A lone histidine sits among the acidic loops, strands and partly hydrophobic helical surface that make up a site on an OB domain-containing protein from a Candidatus Helarchaeota archaeon. That protein is the target here, and the binder is a 70-residue minibinder.

Target sequence: MNQDRTKKYKRATAIKVHINHLISGKYVKDDVNNYLETEFGVPISRVRILSTIVGKWMPNLENEAKSERVPQASITIDDGTETIRVKAWKDDIKILEDVEIGDIVDIIGRVREYEKETYITPEIIRKIDDPNWELVRELEIIEYLERIKSTAKTETKSVRSQQLDSDSSGVLVSDQIEKSIFKDKIVELINKLDEAKGVSINKLKEHANIPEIDFQDALTELINEGTIYQPNPGKYKIL

Starting binder: NVDAYIKFKRAFRKAIAALLDNGSKESANKIMDEAVKEFEDEGLNPYIDRYFRFFDDQIDFLEILREERQ

Predicted complex (target, then binder):
Amino acid sequence: MNQDRTKKYKRATAIKVHINHLISGKYVKDDVNNYLETEFGVPISRVRILSTIVGKWMPNLENEAKSERVPQASITIDDGTETIRVKAWKDDIKILEDVEIGDIVDIIGRVREYEKETYITPEIIRKIDDPNWELVRELEIIEYLERIKSTAKTETKSVRSQQLDSDSSGVLVSDQIEKSIFKDKIVELINKLDEAKGVSINKLKEHANIPEIDFQDALTELINEGTIYQPNPGKYKIL
Amino acid sequence: NVDAYIKFKRAFRKAIAALLDNGSKESANKIMDEAVKEFEDEGLNPYIDRYFRFFDDQIDFLEILREERQ
């Protein structure tokens, strides 16, 4: 099973869009889906956003040491259309450390939703020293959207075909980073909450502060690789 | 000045939209000229100059893109 997914998963092309395209879209999340449906009919899971940092929030290291919750950092970015938060957890917080309010950044990340907030989890952030790149990005997005409008008028299902291509390529790097963070947190919680008959899934969910779909994915992978096991139904222990 | 820079970018996007959505080169130029005048004293002159030159250089190309998609 993992071999089949590994062979299919190459680095997906991050779609260059404006922030308002994400904010105005509808997030689709169920047992098999995790993507944002844009108003122009393109499903998006991985994005590339060139924008200005207008806010930054970093965790207090003292409180991090005392808390059982996964530490979180965020920045707020604005590309002239809307704002969106970029959130990072645990080891990924370092991705946000070297950027400051006022920086122009090109961000590659994944679109997520939690409690009705659409946000981005970062994979790569690069500071932009030459503002001409903002103008190039503007042309790229204009050309992309005009091409989509033209294709939609002449074809009935072109948008759905593009969705399939996006889902099948390029997921491995960002999914592995997020899964590693979530897997480490789950293992840490099992060790901290260790009980004679294993730690219940409900206790793990309560303390993890991880979106449900990502929690289940990380848990399943930990079992499949032999890092944890179920001594009883719904109970988990380190192997 | 981050706030002024963001407001200028919003004006730039309105100029682009006026061309691509409404087909009005005159409206796009007017919006851009007003934005340049509004923000020239905000310490953004290097950004304004680059955006204005880009707009001026690309307005005909953007018009052609719109016409080809009609």
């Amino acid at each position: 099973m993992n071999q089949d997914r590994t062979k299919k998963y190459k680095r997906a092309t991050a779609i260059k869009v404006h922030i308002n395209h994400l904010i105005s879209g509808k997030y689709v999340k169920d047992d098999v889906n995790n993507y944002l449906e844009t108003e122009f009919g393109v499903p998006i899971s991985r994005v590339r956003i060139l924008s200005t940092i207008v806010g930054k929030w970093m965790p207090n290291l003292e409180n991090e040491a005392k808390s059982e919750r996964v530490p979180q950092a965020s920045i707020t970015i604005d590309d002239g259309t809307e704002t969106i938060r970029v959130k990072a957890w645990k080891d990924d917080i370092k991705i946000l450390e070297d950027v400051e309010i006022g920086d122009i950044v090109d961000i590659i990340g994944r679109v997520r939703e939690y409690e009705k907030e659409t946000y981005i989890t970062p994979e790569i952030i690069r500071k932009i020293d030459d503002p001409n790149w903002e103008l190039v990005r503007e042309l790229e997005i204009i050309e992309y959207l005009e091409r989509i409008k033209s294709t939609a008028k002449t074809e009935t299902k072109s948008v759905r075909s593009q969705q399939l291509d996006s889902d099948s390529s390029g997921v491995l790097v960002s999914d592995q980073i997020e899964k590693s963070i979530f897997k480490d947190k789950i293992v840490e919680l099992i060790n901290k909450l260790d009980e004679a008959k294993g730690v219940s899934i409900n206790k793990l969910k309560e303390h993890a502060n991880i979106p449900e779909i990502d929690f289940q994915d990380a848990l399943t992978e930990l079992i499949n690789e032999g890092t944890i096991y179920q001594p009883n139904p719904g109970k988990y222990k380190i192997l | 000045n981050v706030d002024a820079y963001i407001k200028f970018k919003r004006a730039f996007r309105k100029a682009i939209a006026a061309l691509l959505d409404n087909g009005s080169k005159e409206s796009a130029n007017k919006i851009m000229d007003e934005a340049v005048k509004e923000f020239e004293d905000e310490g953004l002159n290097p950004y304004i100059d680059r955006y204005f030159r880009f707009f001026d250089d690309q307005i005909d190309f953007l018009e052609i893109l719109r016409e080809e998609r009609q």

All structures, and all verdicts on whether a mutation helps, hurts or leaves binding alone, are computed rather than measured. Each variant is made from the incumbent, the best binder so far.

## Variant 1

The starting binder has no reliable placement on the target. What follows from V2->T in its first helix and F54->L in its third?

Prediction: The variant ranks lower, and the starting design stays. Neither binder settles into a definite position, so contacts cannot explain the difference.

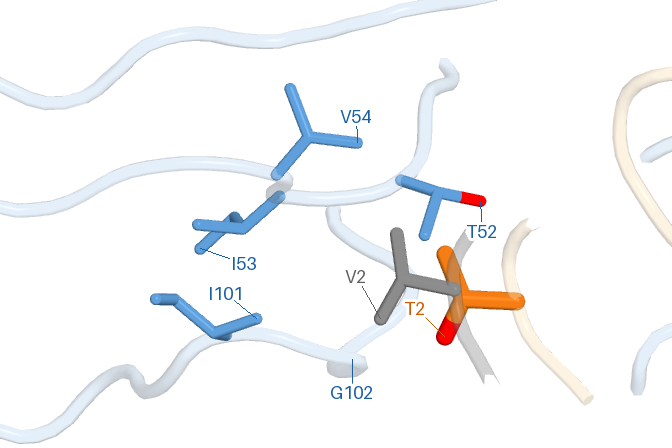
V2->T near target T52, V54 and G102, with the old side chain gray, the new one orange and target residues blue. In every panel, a dashed line is a polar contact in that particular model; the description keeps to bonds found in a majority of the models.

## Variant 2

What if two polar binder residues become nonpolar, through E38->A in helix 2 and Q58->V in helix 3?

Prediction: This pair comes out ahead and becomes the incumbent. The binder now has a defined placement, with V58 against target I142 and A38 making no lasting contact. Valine plausibly suits that hydrophobic neighbour better than glutamine, though neither mutation is tried alone.

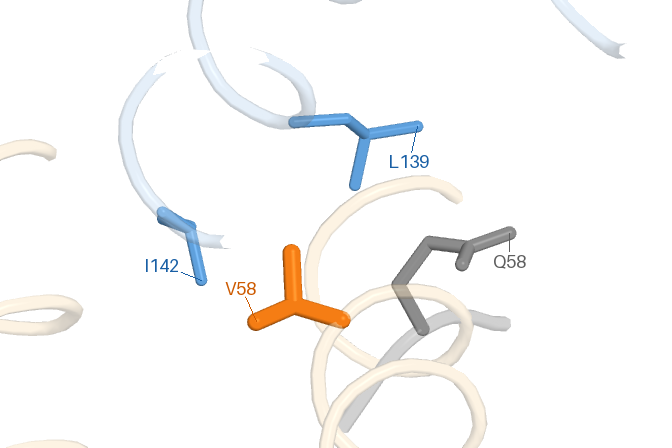
Q58->V with target L139 and I142.

## Variant 3

Binder K9 forms a salt bridge with target E134, and binder Y51 rests on target L135. How do K9->H and Y51->V fare?

Prediction: Predicted binding is far weaker, and both are dropped. The binder's placement becomes uncertain. A shorter, mostly neutral histidine probably cannot keep the salt bridge, and valine may not reach the leucine.

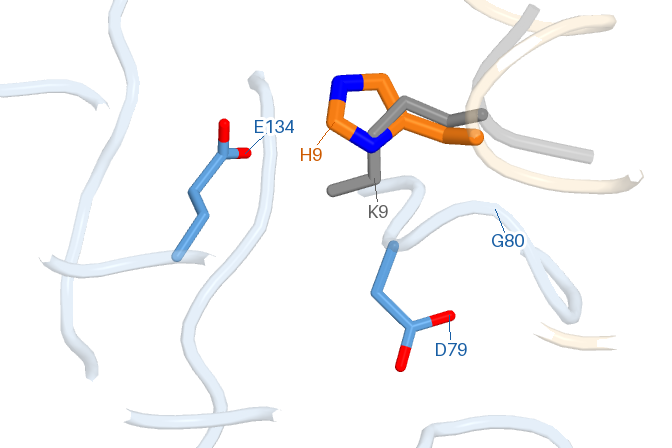
K9->H with target D79, G80 and E134.

## Variant 4

Binder D21 has no stable partner on the target, while binder L65 lies against target E143 and E146. What do D21->V and L65->R do?

Prediction: The variant ranks higher, and both carry forward. V21 remains without a partner, and R65 sits near the like-charged target R147. Binder F12 and F61 gain packing on target L135 and E146 respectively, while binder R66 loses its salt bridge to target E146 and binder R69 leaves target S150. These mixed changes do not clearly explain the gain.

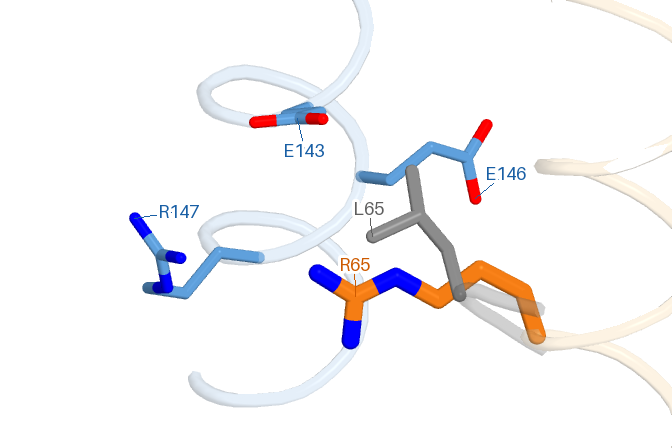
L65->R with target E143, E146 and R147.

## Variant 5

Binder I16 grazes target E138 and I142, and binder Y51 leans on target L135. What comes of I16->L with Y51->F?

Prediction: It falls far behind the incumbent and is discarded. No dependable bound arrangement remains. The branching at position 16 or the tyrosine hydroxyl may matter, but the contacts do not say which.

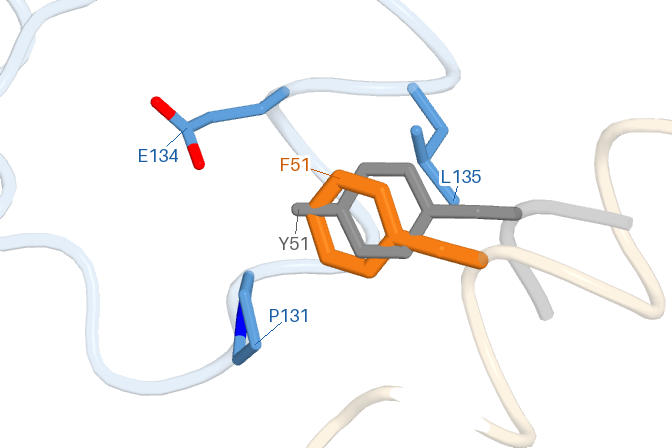
Y51->F with target P131, E134 and L135.

## Variant 6

Binder Y47 touches target P131, whereas binder F8 and P46 make no consistent target contact. How does the combination F8->L, P46->R and Y47->V compare?

Prediction: Predicted binding is stronger, and all three are kept. None of the new side chains steadily engages the target, but binder V2 now meets target G102. The benefit may be indirect, perhaps through replacing a proline in helix 3 or adjusting how the helices pack.

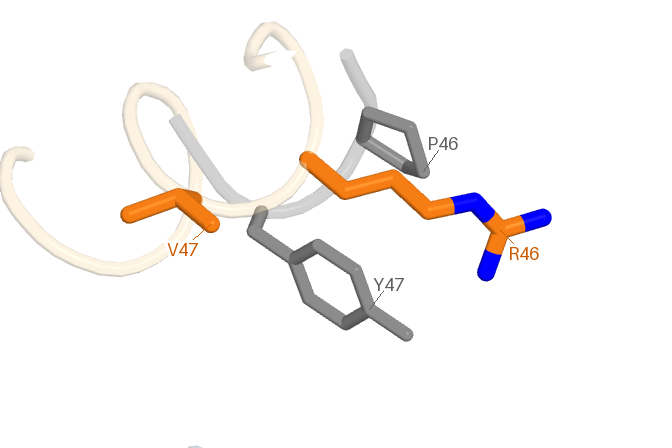
Y47->V and P46->R, with no target residue near enough to draw.

## Variant 7

Binder R10 forms a salt bridge with target D78, lies on target G80 and hydrogen-bonds to target S168, while binder A17 has no regular partner. What happens with R10->E and A17->I?

Prediction: The variant ranks far lower, so the incumbent stands. The binder loses its defined position. Glutamate would likely repel target D78, although the bulkier isoleucine could contribute too.

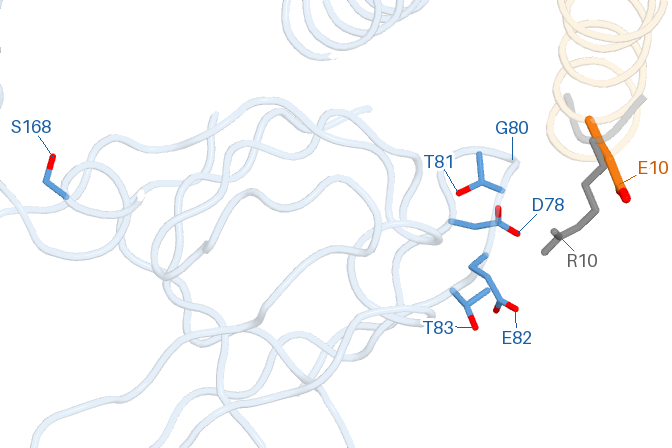
R10->E with target D78, G80 and S168.

## Variant 8

In helix 2, binder S27 hydrogen-bonds to target K205 and Q216 and packs against the latter. What does S27->P do alone?

Prediction: The ranking is about level, and the incumbent keeps its serine. Proline holds no persistent target contact, which suggests those interactions add little.

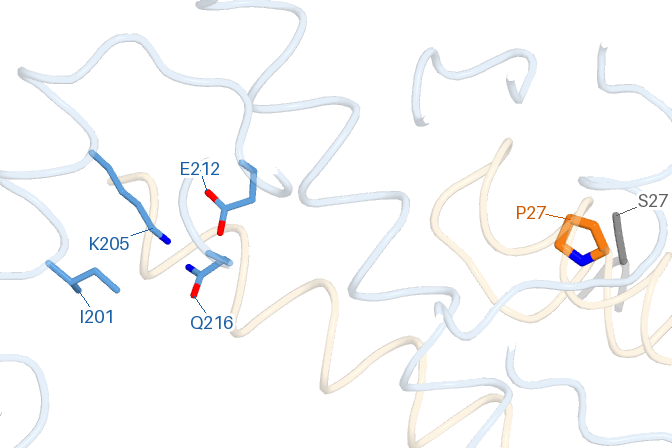
S27->P with target K205, E212 and Q216.

## Variant 9

Binder I6 nestles against target T52, V54 and D78. Binder R13 reaches target H18 and the D79 backbone by hydrogen bonds, G80 and T81 by packing, and E138 by a salt bridge. Where do I6->F and R13->E lead?

Prediction: They come out far behind and are set aside. The binder can no longer be placed with confidence. Phenylalanine may crowd the target's strands, and glutamate would bring negative charge to an already acidic patch.

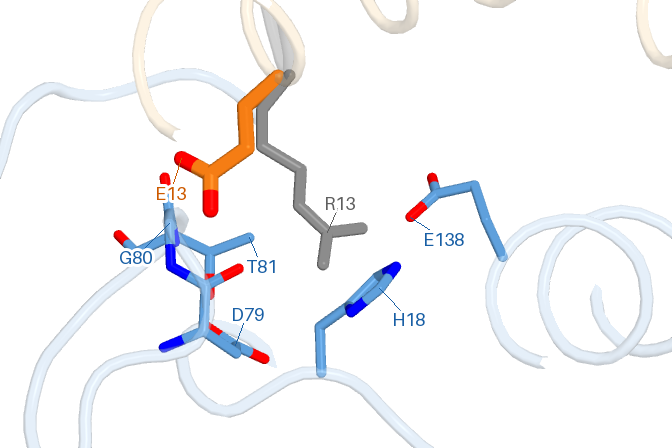
R13->E with target H18, D79 and E138.

## Variant 10

In the incumbent, binder R65 no longer has a steady target contact. What is the effect of reverting it, R65->L?

Prediction: The reversion ranks higher and is adopted. Leucine again lies along target E143 and E146, and binder R69 regains target S150. Leucine probably fits against the nonpolar stems of those glutamates, so the gain in variant 4 may have come from D21->V or depended on that earlier background.

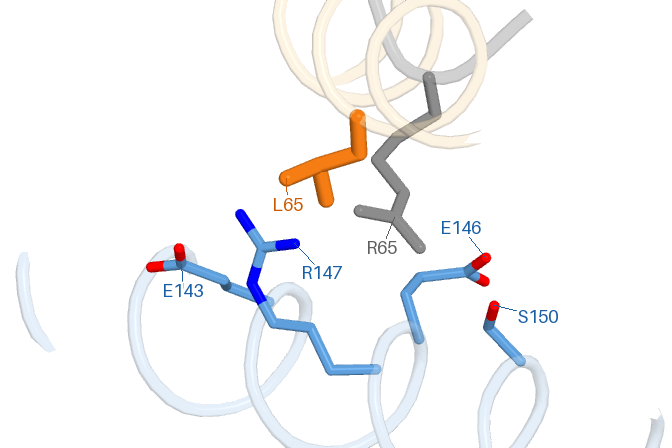
R65->L with target E143, E146, R147 and S150.

## Variant 11

Binder K9 hydrogen-bonds to target T52, lies across target D79 and G80, and pairs with target E134. Binder V58 contacts target I142. How do K9->N and V58->L perform?

Prediction: Modelled binding is much weaker, and neither is retained. The complex has no clear arrangement. Asparagine lacks lysine's reach and charge, a plausible echo of variant 3, but leucine could also be too large at position 58.

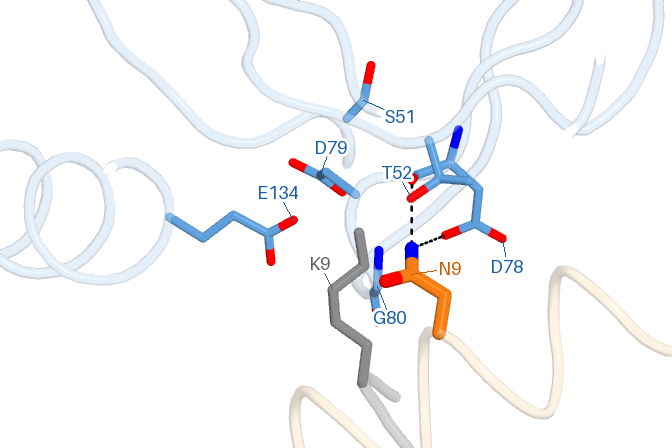
K9->N with target T52, D79, G80 and E134.

## Variant 12

Binder L62 presses on target E146, which binder R66 only brushes. What about L62->V with R66->K?

Prediction: This variant ranks far below the incumbent, which stays. Neither new residue keeps a stable hold on the target. Shortening both side chains together may loosen this end of helix 3.

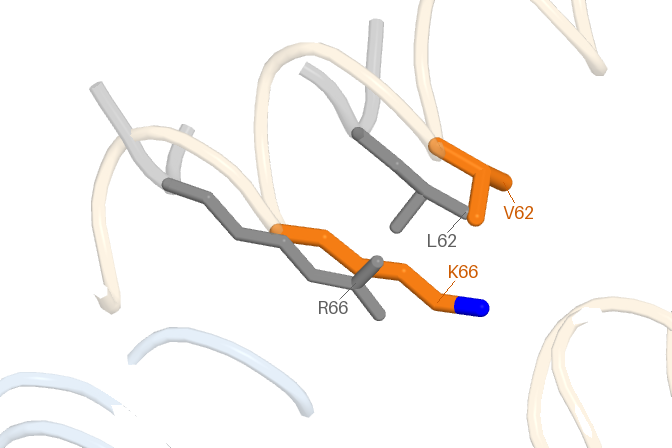
L62->V and R66->K, with no target residue within drawing range.

## Variant 13

Binder R10 pairs with target D78 and rests on target G80, while binder F12 sits against target L135. What results from R10->K and F12->Y?

Prediction: The pair comes out far behind and is not kept. The binder's position is again unresolved. Lysine preserves the charge but may miss arginine's hydrogen-bonding geometry, or the added hydroxyl may sit poorly near the leucine.

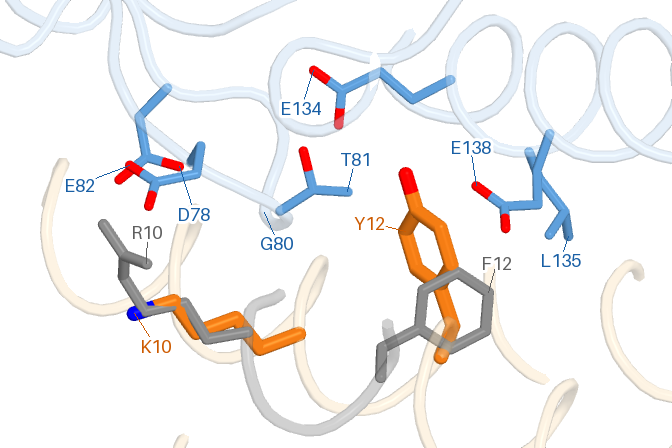
R10->K and F12->Y with target D78, G80 and L135.

## Variant 14

Binder R13 hydrogen-bonds to the target D79 backbone, covers target G80 and T81, and forms a salt bridge with target E138. Binder L62 lies on target E146. How do R13->Q and L62->V rank?

Prediction: They rank higher, giving a new incumbent. Q13 hydrogen-bonds to target H18 and E138 and keeps the loop packing, while V62 just skims target I142 and E146. Binder R69 gains a hydrogen bond to target S150, and binder K9 loses its packing on target G80. Glutamine's amide may stand in well for the salt bridge, though its effect is not isolated. V62 is evidently tolerated in this pairing.

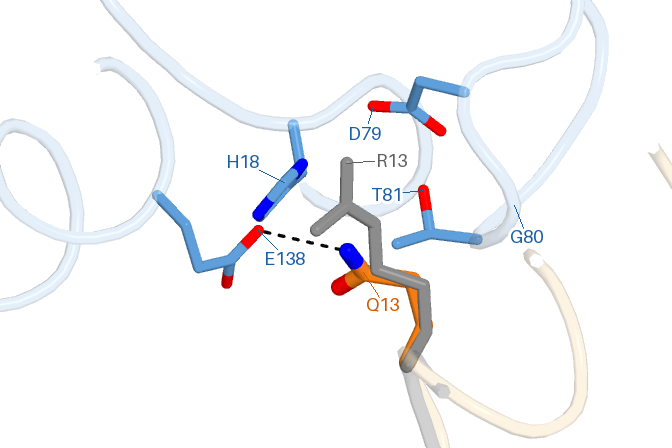
R13->Q with target H18, G80, T81 and E138.

## Variant 15

Binder Q13 links target H18 and E138 beside target G80 and T81, and binder L65 lines target E143 and E146. What do Q13->R and L65->R bring?

Prediction: Predicted binding is far weaker, and the incumbent holds. R13 recovers its bonds to target E138 and the D79 backbone, R65 forms a salt bridge with target E143, and binder R50 reaches target L135. These favorable-looking contacts do not explain the drop.

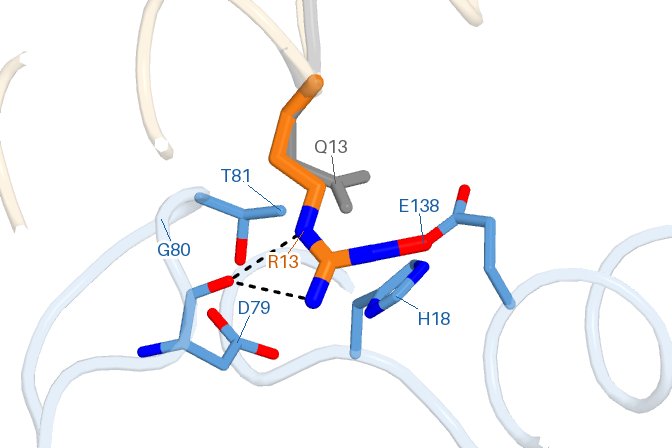
Q13->R with target H18, D79 and E138.

## Variant 16

With binder Q13 still bonded to target H18 and E138, and binder Y51 on target L135, what if Q13->R accompanies Y51->F?

Prediction: The variant ranks far lower and is dropped. R13 again bonds to target E138 and the D79 backbone, F51 stays on target L135, and binder R50 joins it there. The contacts offer no clear cause. Each mutation also appears in an earlier large loss, but neither is tried alone.

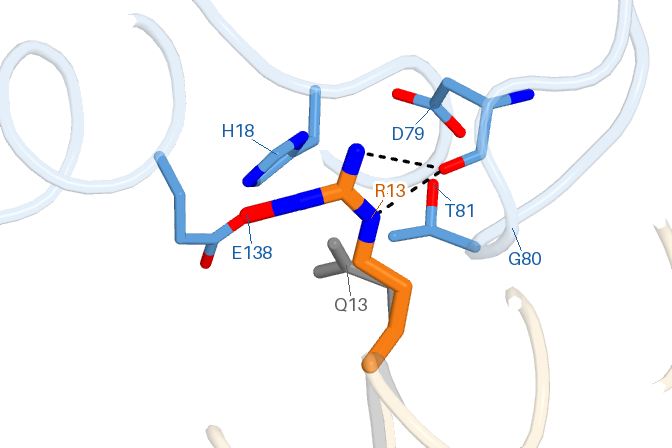
Q13->R with target H18, G80, T81 and E138.

## What the target wants

The best design is variant 14, which ranks far above the start and has a confidently predicted interface. It carries F8->L, R13->Q, D21->V, E38->A, P46->R, Y47->V, Q58->V and L62->V.

Final binder: NVDAYIKLKRAFQKAIAALLVNGSKESANKIMDEAVKAFEDEGLNRVIDRYFRFFDDVIDFVEILREERQ

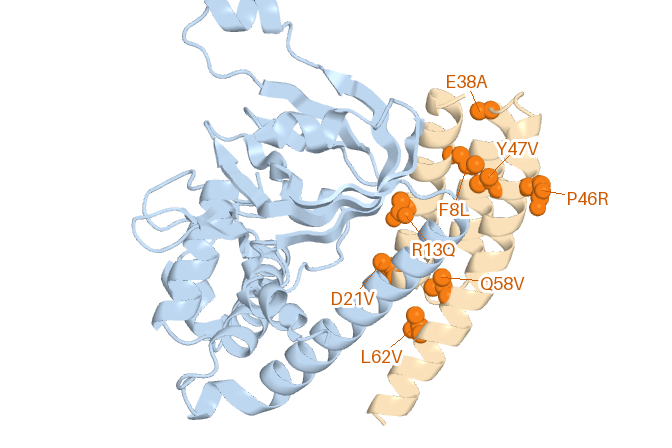
The whole final complex, with the target pale blue, the binder pale orange and side chains that differ from the start as orange spheres.

On binder helix 1, the predictions favor long, positive side chains facing the target's acids: K9 for target E134 and R10 for target D78. They favor designs with a neutral hydrogen-bonding Q13 between target H18 and E138. Around these, binder V2, Y5 and I6 pack against the target's strands, and binder F12 and L20 meet target L135 and I142 respectively.

On helix 3, they favor aromatic and aliphatic side chains along the target helix: binder Y51 and F54 at target L135, a compact V58 at target I142, F61 at target L139, and L65 along target E143 and E146. Arginines flank this strip, with binder R50 bonding to target N132 and binder R66 and R69 pairing with target E146.

The predictions disfavor variants that replace binder K9, R10 or Y51, or put glutamate opposite the acidic loop, although each of those changes comes with a second mutation. They also caution against adding salt bridges for their own sake, since the design with neutral residues at both 13 and 65 ranks far above its counterpart with arginines.